The target is a Fur family transcriptional regulator from Streptomycetaceae.

Target sequence: MIQRLRDVGLRVTGPRLEVLRVLSSGEHLDVEAITNAARDRLGTLTSQAVYDMLRHFLDTGLVTKFDRPGWPAVFEIGDTPHQHALCVTCGQVVNISVTPEEIPRKRLRGWNLDSVEITFKGDCPDCR

Starting nanobody, numbered sequentially along the chain: EVQLVESGGGLVQAGGSLRLSCVASGIIDKKAGRAWYRQPPGNERDWVATISIKGTLYADSVKGRFTVSRDNAKNTLYLQMNSLEPEDTATYYCWDVKLEIWGQGTLVTVSS

In silico complex, binder last:
Amino acid sequence: MIQRLRDVGLRVTGPRLEVLRVLSSGEHLDVEAITNAARDRLGTLTSQAVYDMLRHFLDTGLVTKFDRPGWPAVFEIGDTPHQHALCVTCGQVVNISVTPEEIPRKRLRGWNLDSVEITFKGDCPDCR
Amino acid sequence: EVQLVESGGGLVQAGGSLRLSCVASGIIDKKAGRAWYRQPPGNERDWVATISIKGTLYADSVKGRFTVSRDNAKNTLYLQMNSLEPEDTATYYCWDVKLEIWGQGTLVTVSS
């Protein structure tokens, strides 16, 4: 984590390291969950401070954001692109690996298409 | 087929309270997440609160002042708004996560 902060030109601070450590579990966490988990070790930490750190991490690609209509956005470490499944009952998000061969290529006249995002929606095992 | 209808909006003085209702007409999945959003005049629609089987979540700006609840027997979602501020002035919408539908909205105006 220290070297990853330096590689993107961000100062290494205790709060930044702790937020990145919390996200390294591979979970998708909203700002409140990140703040509560980081506060357990840091003592004091505001959600505004976490939001400000996440903005810098988003700008550098260290973290990615996934919007959930009807719930707060969640954040994860931005290592590798992947797709998501969303539980429409409880808001749980999990990663789904999709190979390039599983993604159909499309042409749209006049467009230069650079990426595709797929979200699977349904009920998680706990909500089915 | 399914419609969401918000009600309970109106004009209120700062510091006052209002209770909004969102009634679903038709068959809905009672376990699906439901949310309140608001759109201040001239601004984008902002998330306010969500209720799901895992509990309730609130935007920081309303936490401690607003309470979301639901009555599944009446297919009704509620938003209790206390300690209202002029910044809470907006059209309030409900949203069903599974059906991905909006209500028509109810206007709340908070005067100083």
């Amino acid at each position: 984590m220290i070297q990853r902060l330096r590689d993107v030109g961000l100062r290494v601070t205790g709060p930044r390291l702790e937020v990145l450590r919390v996200l390294s579990s591979g979970e998708h966490l909203d700002v409140e969950a990140i703040t509560n988990a980081a506060r357990d070790r840091l003592g004091t930490l505001t959600s505004q401070a976490v939001y400000d750190m996440l903005r810098h991490f988003l700008d550098t690609g260290l973290v990615t954001k996934f919007d959930r209509p009807g719930w707060p956005a969640v954040f994860e470490i931005g290592d590798t692109p992947h797709q998501h499944a969303l539980c429409v009952t409880c808001g749980q998000v999990v990663n789904i690996s999709v190979t390039p061969e599983e993604i159909p290529r499309k042409r749209l006249r006049g467009w230069n298409l650079d990426s595709v995002e797929i979200t699977f929606k349904g009920d998680c095992p706990d909500c089915r | 087929e399914v419609q969401l209808v918000e009600s309970g909006g109106g004009l209120v003085q700062a510091g006052g309270s209002l209770r909004l209702s969102c009634v679903a007409s038709g068959i809905i999945d009672k376990k699906a997440g439901r949310a309140w959003y608001r759109q201040p005049p001239g601004n984008e629609r902002d998330w306010v609160a969500t209720i799901s089987i895992k509990g309730t979540l609130y935007a920081d700006s309303v936490k401690g002042r607003f309470t979301v609840s639901r009555d599944n027997a009446k297919n009704t979602l509620y938003l209790q708004m206390n300690s209202l501020e002029p910044e809470d002035t907006a059209t309030y919408y409900c949203w069903d996560v599974k059906l991905e539908i909006w209500g028509q909205g109810t206007l709340v105006t908070v005067s100083s």

All structures and binding outcomes described here come from computation, and none has been measured.

Trial 1 makes the replacements K31L and T50W in the starting design. The binder's Lys31 (CDR1) hydrogen-bonds to the backbone of target Cys127, while its Thr50 (CDR2) hydrogen-bonds to the backbone of target Gly70 and lies against Gly70 and Trp71. The resulting nanobody is predicted to be a looser binder than the parent, which is retained. It cannot be placed reliably, but leucine has no side-chain donor and tryptophan may crowd the Gly70 loop.

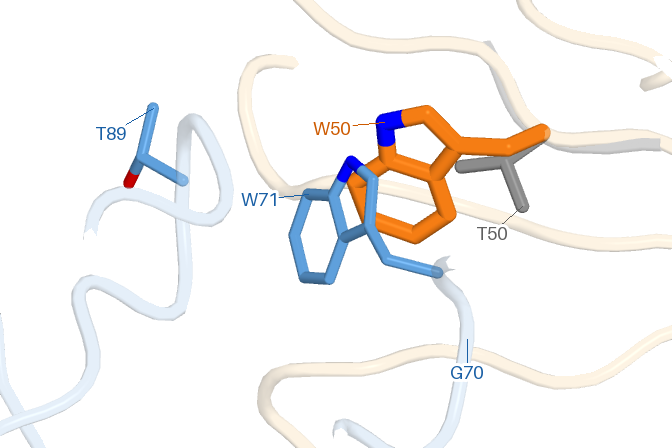
T50W overlaid on the parent's pose near target Gly70, Trp71 and Thr89, with the old side chain gray, the new one orange and target residues blue. Dashes in these pictures mark polar contacts in a single prediction; the description keeps to bonds found in a majority of the models.

Trial 2 combines I53E and V97L. The binder's Ile53 (CDR2) touches target Thr89 and Cys127, and its Val97 (CDR3) touches target Trp71 and Val88. Set against the parent, the variant shows inferior predicted binding and is dropped. Its position is uncertain; a charge at a largely nonpolar contact or a poorly fitting leucine could be responsible.

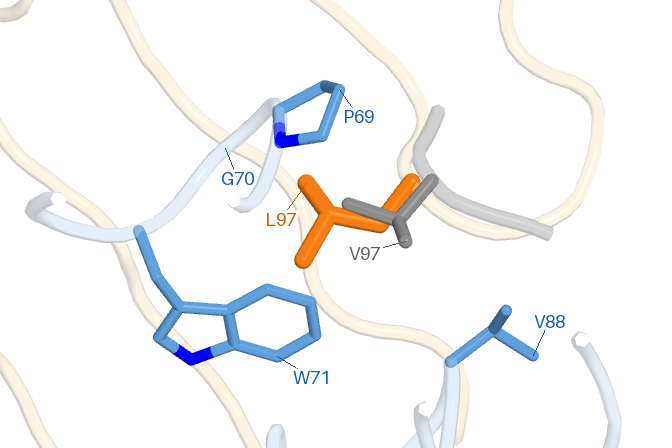
V97L with target Pro69, Gly70, Trp71 and Val88.

Trial 3 introduces I53W and E100W. Ile53 of the binder rests on target Thr89 and Cys127, and Glu100 (CDR3) forms a salt bridge with target Lys121. The pair seems to hurt modelled binding, so the parent stays. No dependable pose emerges, though tryptophan cannot keep the salt bridge and may be too bulky at either site.

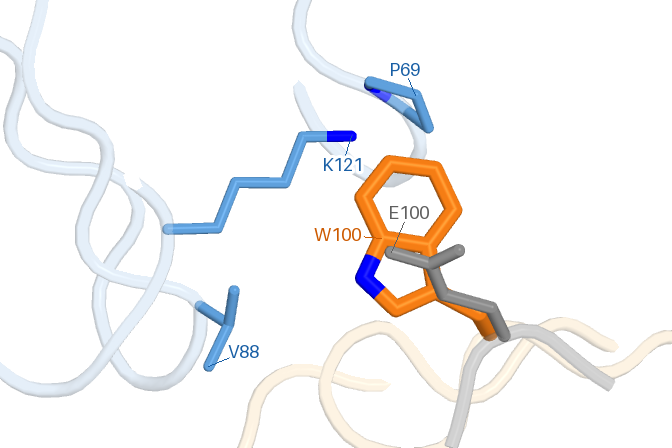
E100W with target Pro69, Val88 and Lys121.

Trial 4 pairs T50N with K98R. The binder's Thr50 engages target Gly70 and Trp71, and its Lys98 (CDR3) lies against target Val88. These replacements yield a binder predicted to grip the target more firmly, and it becomes the parent. Asn50 keeps the threonine's contacts and adds a hydrogen bond to target Trp71. Arg98 still touches Val88 but also hydrogen-bonds to target Thr89 and forms a salt bridge with target Asp123. The binder's framework Trp47 gains contact with both Gly70 and Trp71, including a hydrogen bond to the Gly70 backbone. The richer polar network probably explains the gain, although neither replacement is isolated.

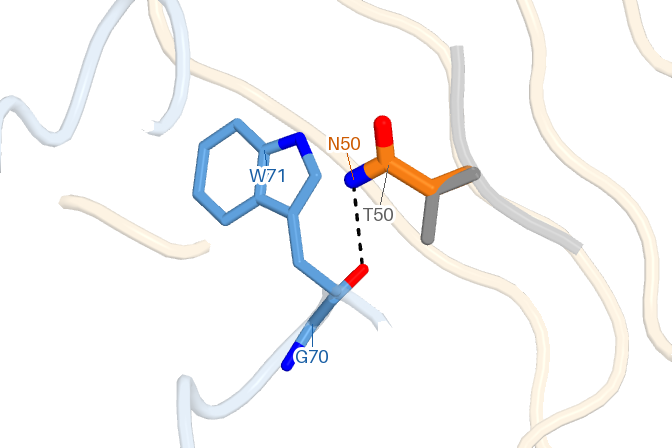
T50N with target Gly70 and Trp71.

Trial 5 tests V97S and R98L. The binder's Val97 touches target Trp71 and Val88, and its Arg98 engages target Val88, Thr89 and Asp123. The computed consequence for complex formation is a large loss, and the parent stands. The variant has no trustworthy placement. Serine offers less nonpolar surface, and leucine can make neither of the arginine's polar interactions.

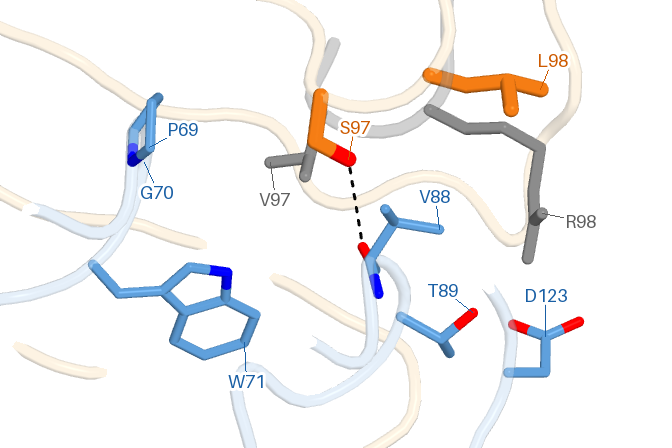
V97S and R98L with target Pro69, Trp71, Val88, Thr89 and Asp123.

Trial 6 brings in G33S and N50D. The binder's Gly33 (CDR1) shares a backbone-to-backbone hydrogen bond with target Val88, and its Asn50 hydrogen-bonds to target Gly70 and Trp71. The predicted verdict is a severely impaired binder, which is discarded. Without a reliable pose the cause is conjectural, but aspartate would ordinarily be unable to donate to a backbone carbonyl, and serine brings a hydroxyl near nonpolar groups.

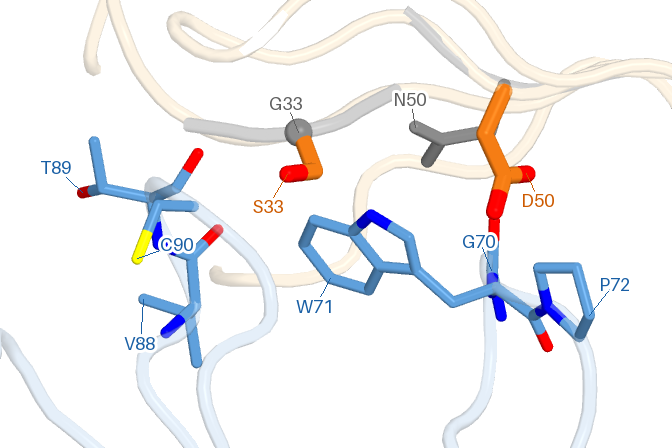
N50D and G33S overlaid on the parent's pose near target Gly70, Trp71, Val88 and Thr89.

Trial 7 evaluates L57P and R98D. The binder's Leu57 (CDR2) sits against target Pro72, and its Arg98 pairs with target Asp123. The product is expected to bind far more loosely than the parent, which is kept. The model cannot settle on a placement. Proline may distort the binder's backbone, while Asp98 would face a like charge.

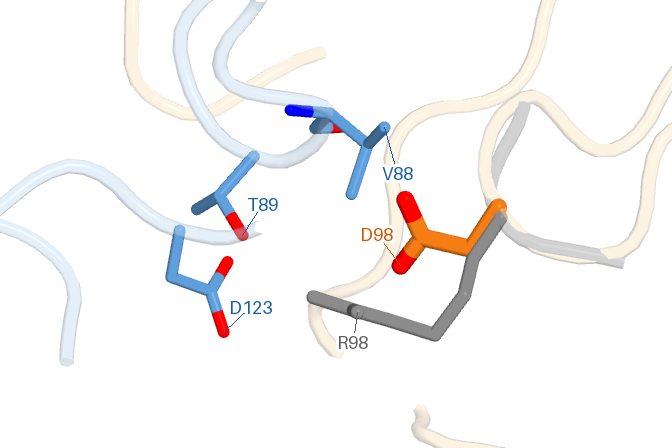
R98D overlaid on the parent's pose near target Val88, Thr89 and Asp123.

Trial 8 combines G33D and S52Q. Gly33 of the binder bonds to the backbone of target Val88, and Ser52 (CDR2) touches target Trp71. Compared with the parent, predicted binding is greatly inferior, and neither replacement is adopted. The pose is unresolved, but both side chains grow where space may be limited, and one adds a charge.

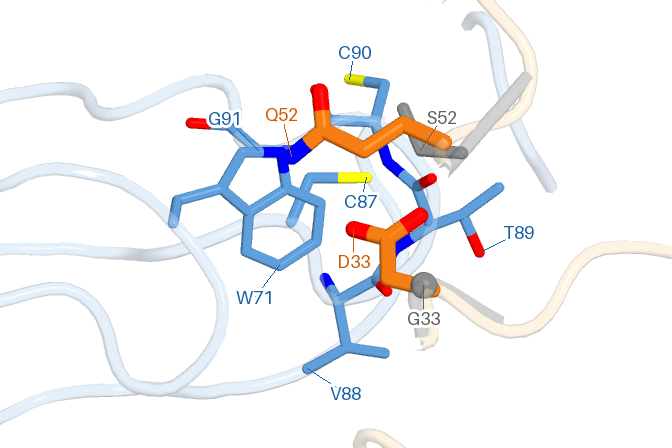
G33D and S52Q overlaid on the parent's pose near target Trp71, Val88, Thr89 and Cys90.

Trial 9 introduces G33A and W95M. The binder's Gly33 meets target Val88 through its backbone, and its Trp95 (CDR3) rests on target Pro69. Together the replacements seem to help modelled binding, and the variant becomes the parent. Ala33 preserves the backbone bond and now touches target Trp71, while Met95 maintains the Pro69 contact. The binder's Asn50 loses its hydrogen bond to Trp71 and its packing against Gly70. A methyl group may fill a small nonpolar gap unsuited to serine or aspartate, though the flexible methionine could contribute as well.

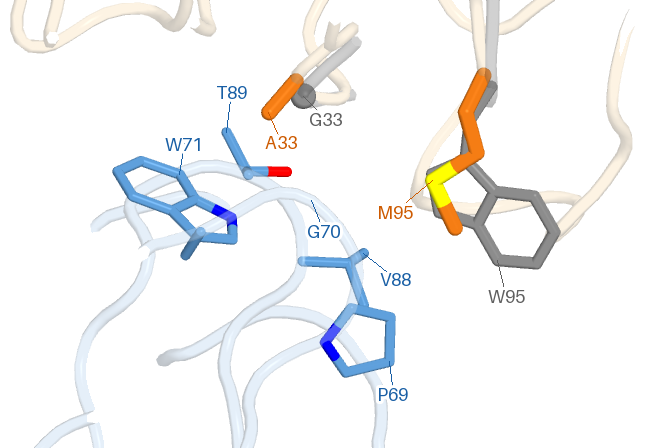
G33A and W95M with target Pro69, Gly70, Trp71 and Val88.

Trial 10 pairs A32F with R98Y. The binder's Ala32 (CDR1) only grazes target Val88, whereas its Arg98 engages target Val88, Thr89 and Asp123. The result is predicted to grip the target much less firmly, so the parent remains. Phe32 settles against Val88, but Tyr98 merely brushes it and makes neither polar interaction. The binder's Lys31 picks up Asp123, and its Ile53 leaves target Cys90. The new contacts apparently do not make up for those lost.

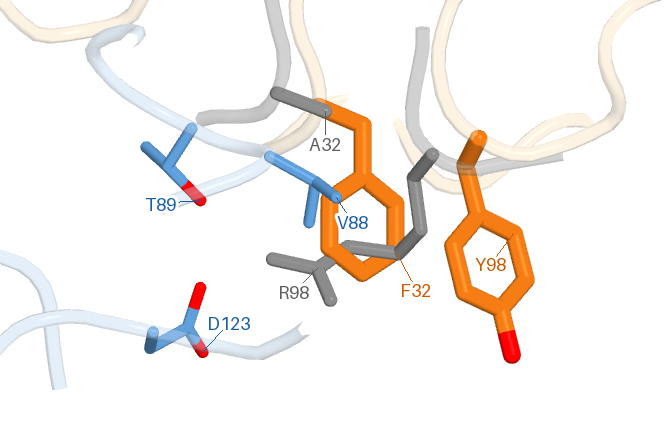
R98Y and A32F with target Val88, Thr89 and Asp123.

Trial 11 tests K31L and E100N. In this parent, the binder's Lys31 lightly touches target Thr89, and its Glu100 pairs with target Lys121. The predicted effect on complex formation is a loss, and the variant is set aside. Leu31 stays only marginally in contact with Thr89, and Asn100 with Lys121. The missing salt bridge is the likeliest explanation, though removing the charge at position 31 may also matter.

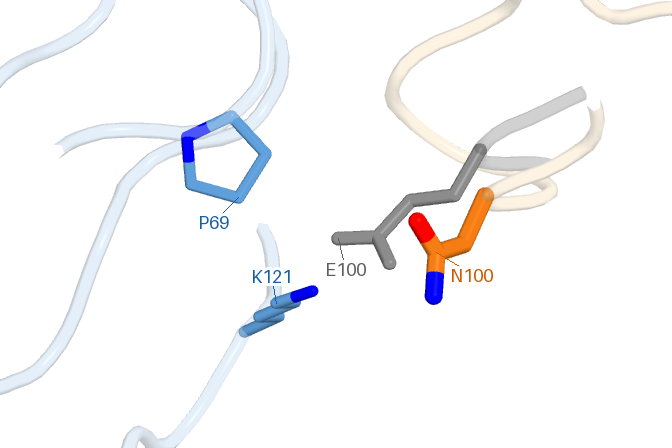
E100N with target Pro69 and Lys121.

Trial 12 makes K31R and A32R. The binder's Lys31 and Ala32 have only glancing contacts, with target Thr89 and Val88 respectively. The computed verdict is an improved binder, which takes over as the parent. Arg31 hydrogen-bonds to the backbone of target Cys127, Arg32 has no stable partner, and the binder's Glu100 gains contact with target Pro69. Arginine's long reach plausibly helps at position 31, and extra positive charge may suit the neighborhood of target Asp123, but the contributions cannot be separated.

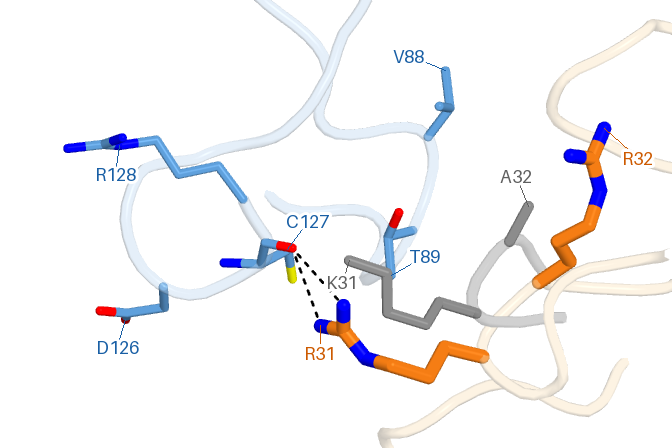
K31R and A32R with target Val88, Thr89, Asp126 and Cys127.

Trial 13 evaluates I53L and R98E. The binder's Ile53 touches target Thr89 and Cys90, and its Arg98 engages target Val88, Thr89 and Asp123. The variant is predicted to be a far looser binder, leaving the parent in place. Leu53 keeps only Thr89, and Glu98 hardly reaches Val88. The binder's Arg32 takes over all three of Arg98's contacts, yet this apparently cannot offset the reversed charge and reduced packing.

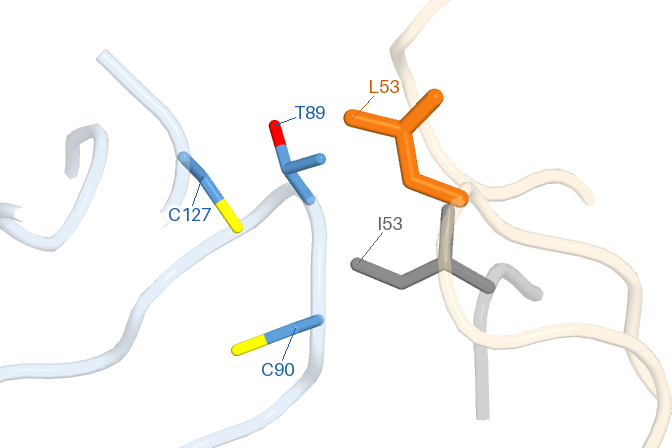
I53L with target Thr89, Cys90 and Cys127.

Trial 14 combines S52A and L57F. Ser52 of the binder lies against target Trp71, and Leu57 against target Pro72. Modelled binding is much inferior to that of the parent, which is retained. Ala52 still touches Trp71, Phe57 shifts from Pro72 to Trp71, and the binder's Asn50 also gains contact with Trp71. Losing the Pro72 contact or the serine hydroxyl may matter, but the contacts do not explain so large a drop.

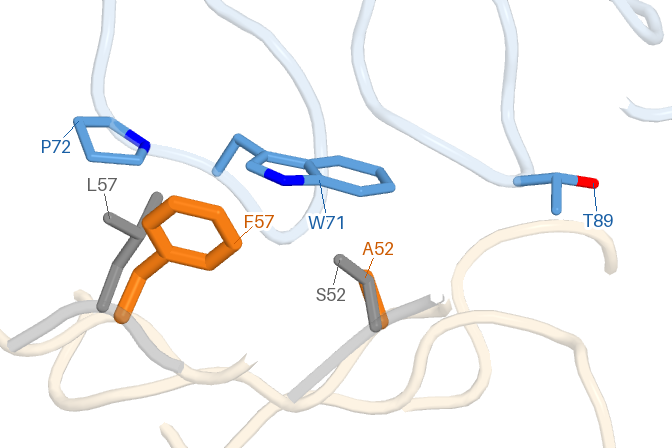
S52A and L57F with target Trp71, Pro72 and Thr89.

Trial 15 introduces S52L and E100R. The binder's Ser52 touches target Trp71, while its Glu100 touches target Pro69 and pairs with Lys121. The combination seems to hurt predicted binding badly and is not kept. No credible pose is obtained. Arg100 would be expected to repel Lys121, and leucine may fit poorly in the serine's place.

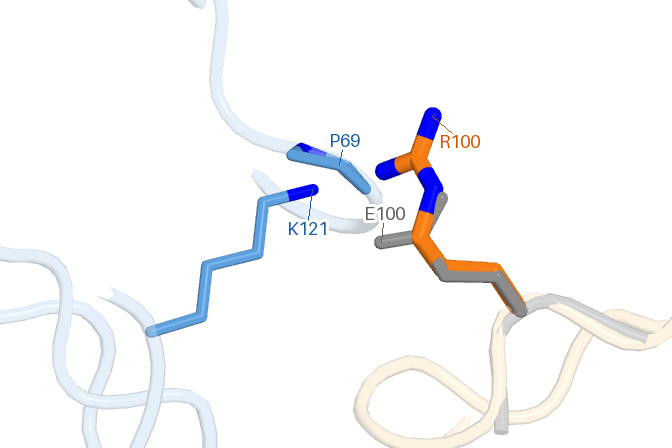
E100R overlaid on the parent's pose near target Pro69 and Lys121.

Trial 16 pairs R31S with A35L. The binder's Arg31 hydrogen-bonds to the backbone of target Cys127, and its Ala35 (CDR1) sits against target Gly70. This yields a binder expected to hold the target far less firmly, and the parent is unchanged. Its placement is uncertain, but serine is probably too short to reach Cys127, and leucine may push against Gly70.

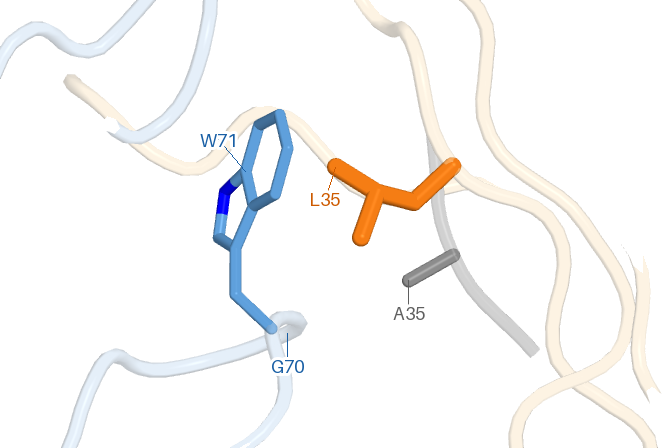
A35L with target Gly70 and Trp71.

Trial 17 tests K54R and R98N. The binder's Lys54 (CDR2) rests on target Cys90, and its Arg98 engages target Val88, Thr89 and Asp123. For complex formation the prediction is a loss, so the parent stays. Arg54 hydrogen-bonds to the backbone of target Asp126 and touches Cys127, while Asn98 has no lasting contact. The binder's Arg31 and Arg32 both pair with Asp123, and Arg32 meets Val88. However, its Ser52, Ile53 and Glu100 lose their packing against target Trp71, Cys90 and Pro69 respectively, suggesting that the rearrangement costs more than it recovers.

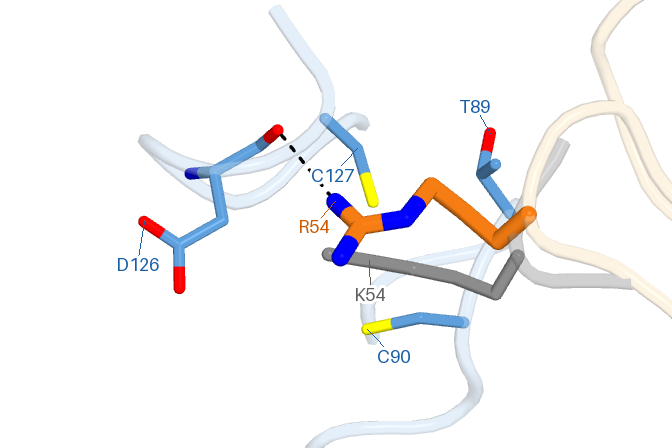
K54R, with the parent overlaid on the variant's pose, near target Thr89, Cys90, Asp126 and Cys127.

The best design overall comes from trial 12 and carries K31R, A32R, G33A, T50N, W95M and K98R. It is predicted to bind far better than the starting nanobody, with moderate confidence in the modelled interface.

Final sequence: EVQLVESGGGLVQAGGSLRLSCVASGIIDKRRARAWYRQPPGNERDWVANISIKGTLYADSVKGRFTVSRDNAKNTLYLQMNSLEPEDTATYYCMDVRLEIWGQGTLVTVSS

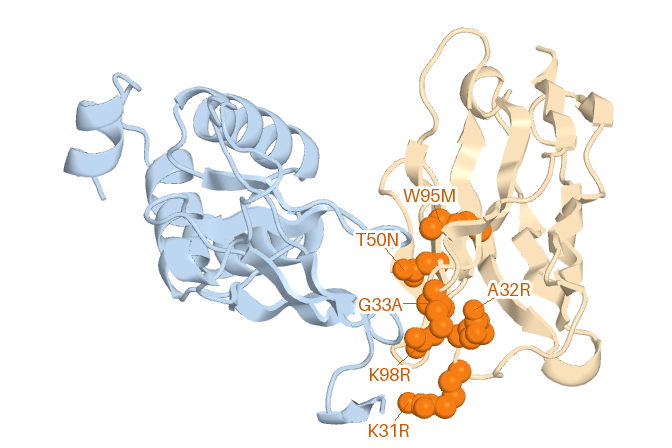
The whole final complex, with the target pale blue, the binder pale orange and side chains that differ from the start shown as orange spheres.

The predictions favor a close fit around the target's Pro69–Pro72 loop. On the binder, this means alanine at 33 and 35, serine at 52, nonpolar Leu57, Met95 and Val97, and hydrogen bonds to the target's Gly70 backbone from Tyr37, Trp47 and Asn50. The binder's Ile53 and Lys54 cover the target's Thr89–Cys90 patch. Complementary polar groups complete the interface: binder Arg98 with target Thr89 and Asp123, Glu100 with target Lys121, Arg31 with the target's Cys127 backbone, and framework Asp60 and Lys63 with target Ser47 and Glu32.

Because replacements come in pairs, preferences at single positions remain inferences. The most consistent is for arginine at binder position 98, since every variant that removes it fares worse, even when another basic residue reaches Asp123. The predictions also disfavor losing the acid at 100 or the long basic side chain at 31, placing acids at 33, 50 or 53, and adding bulk at 35, 50, 52 or 97.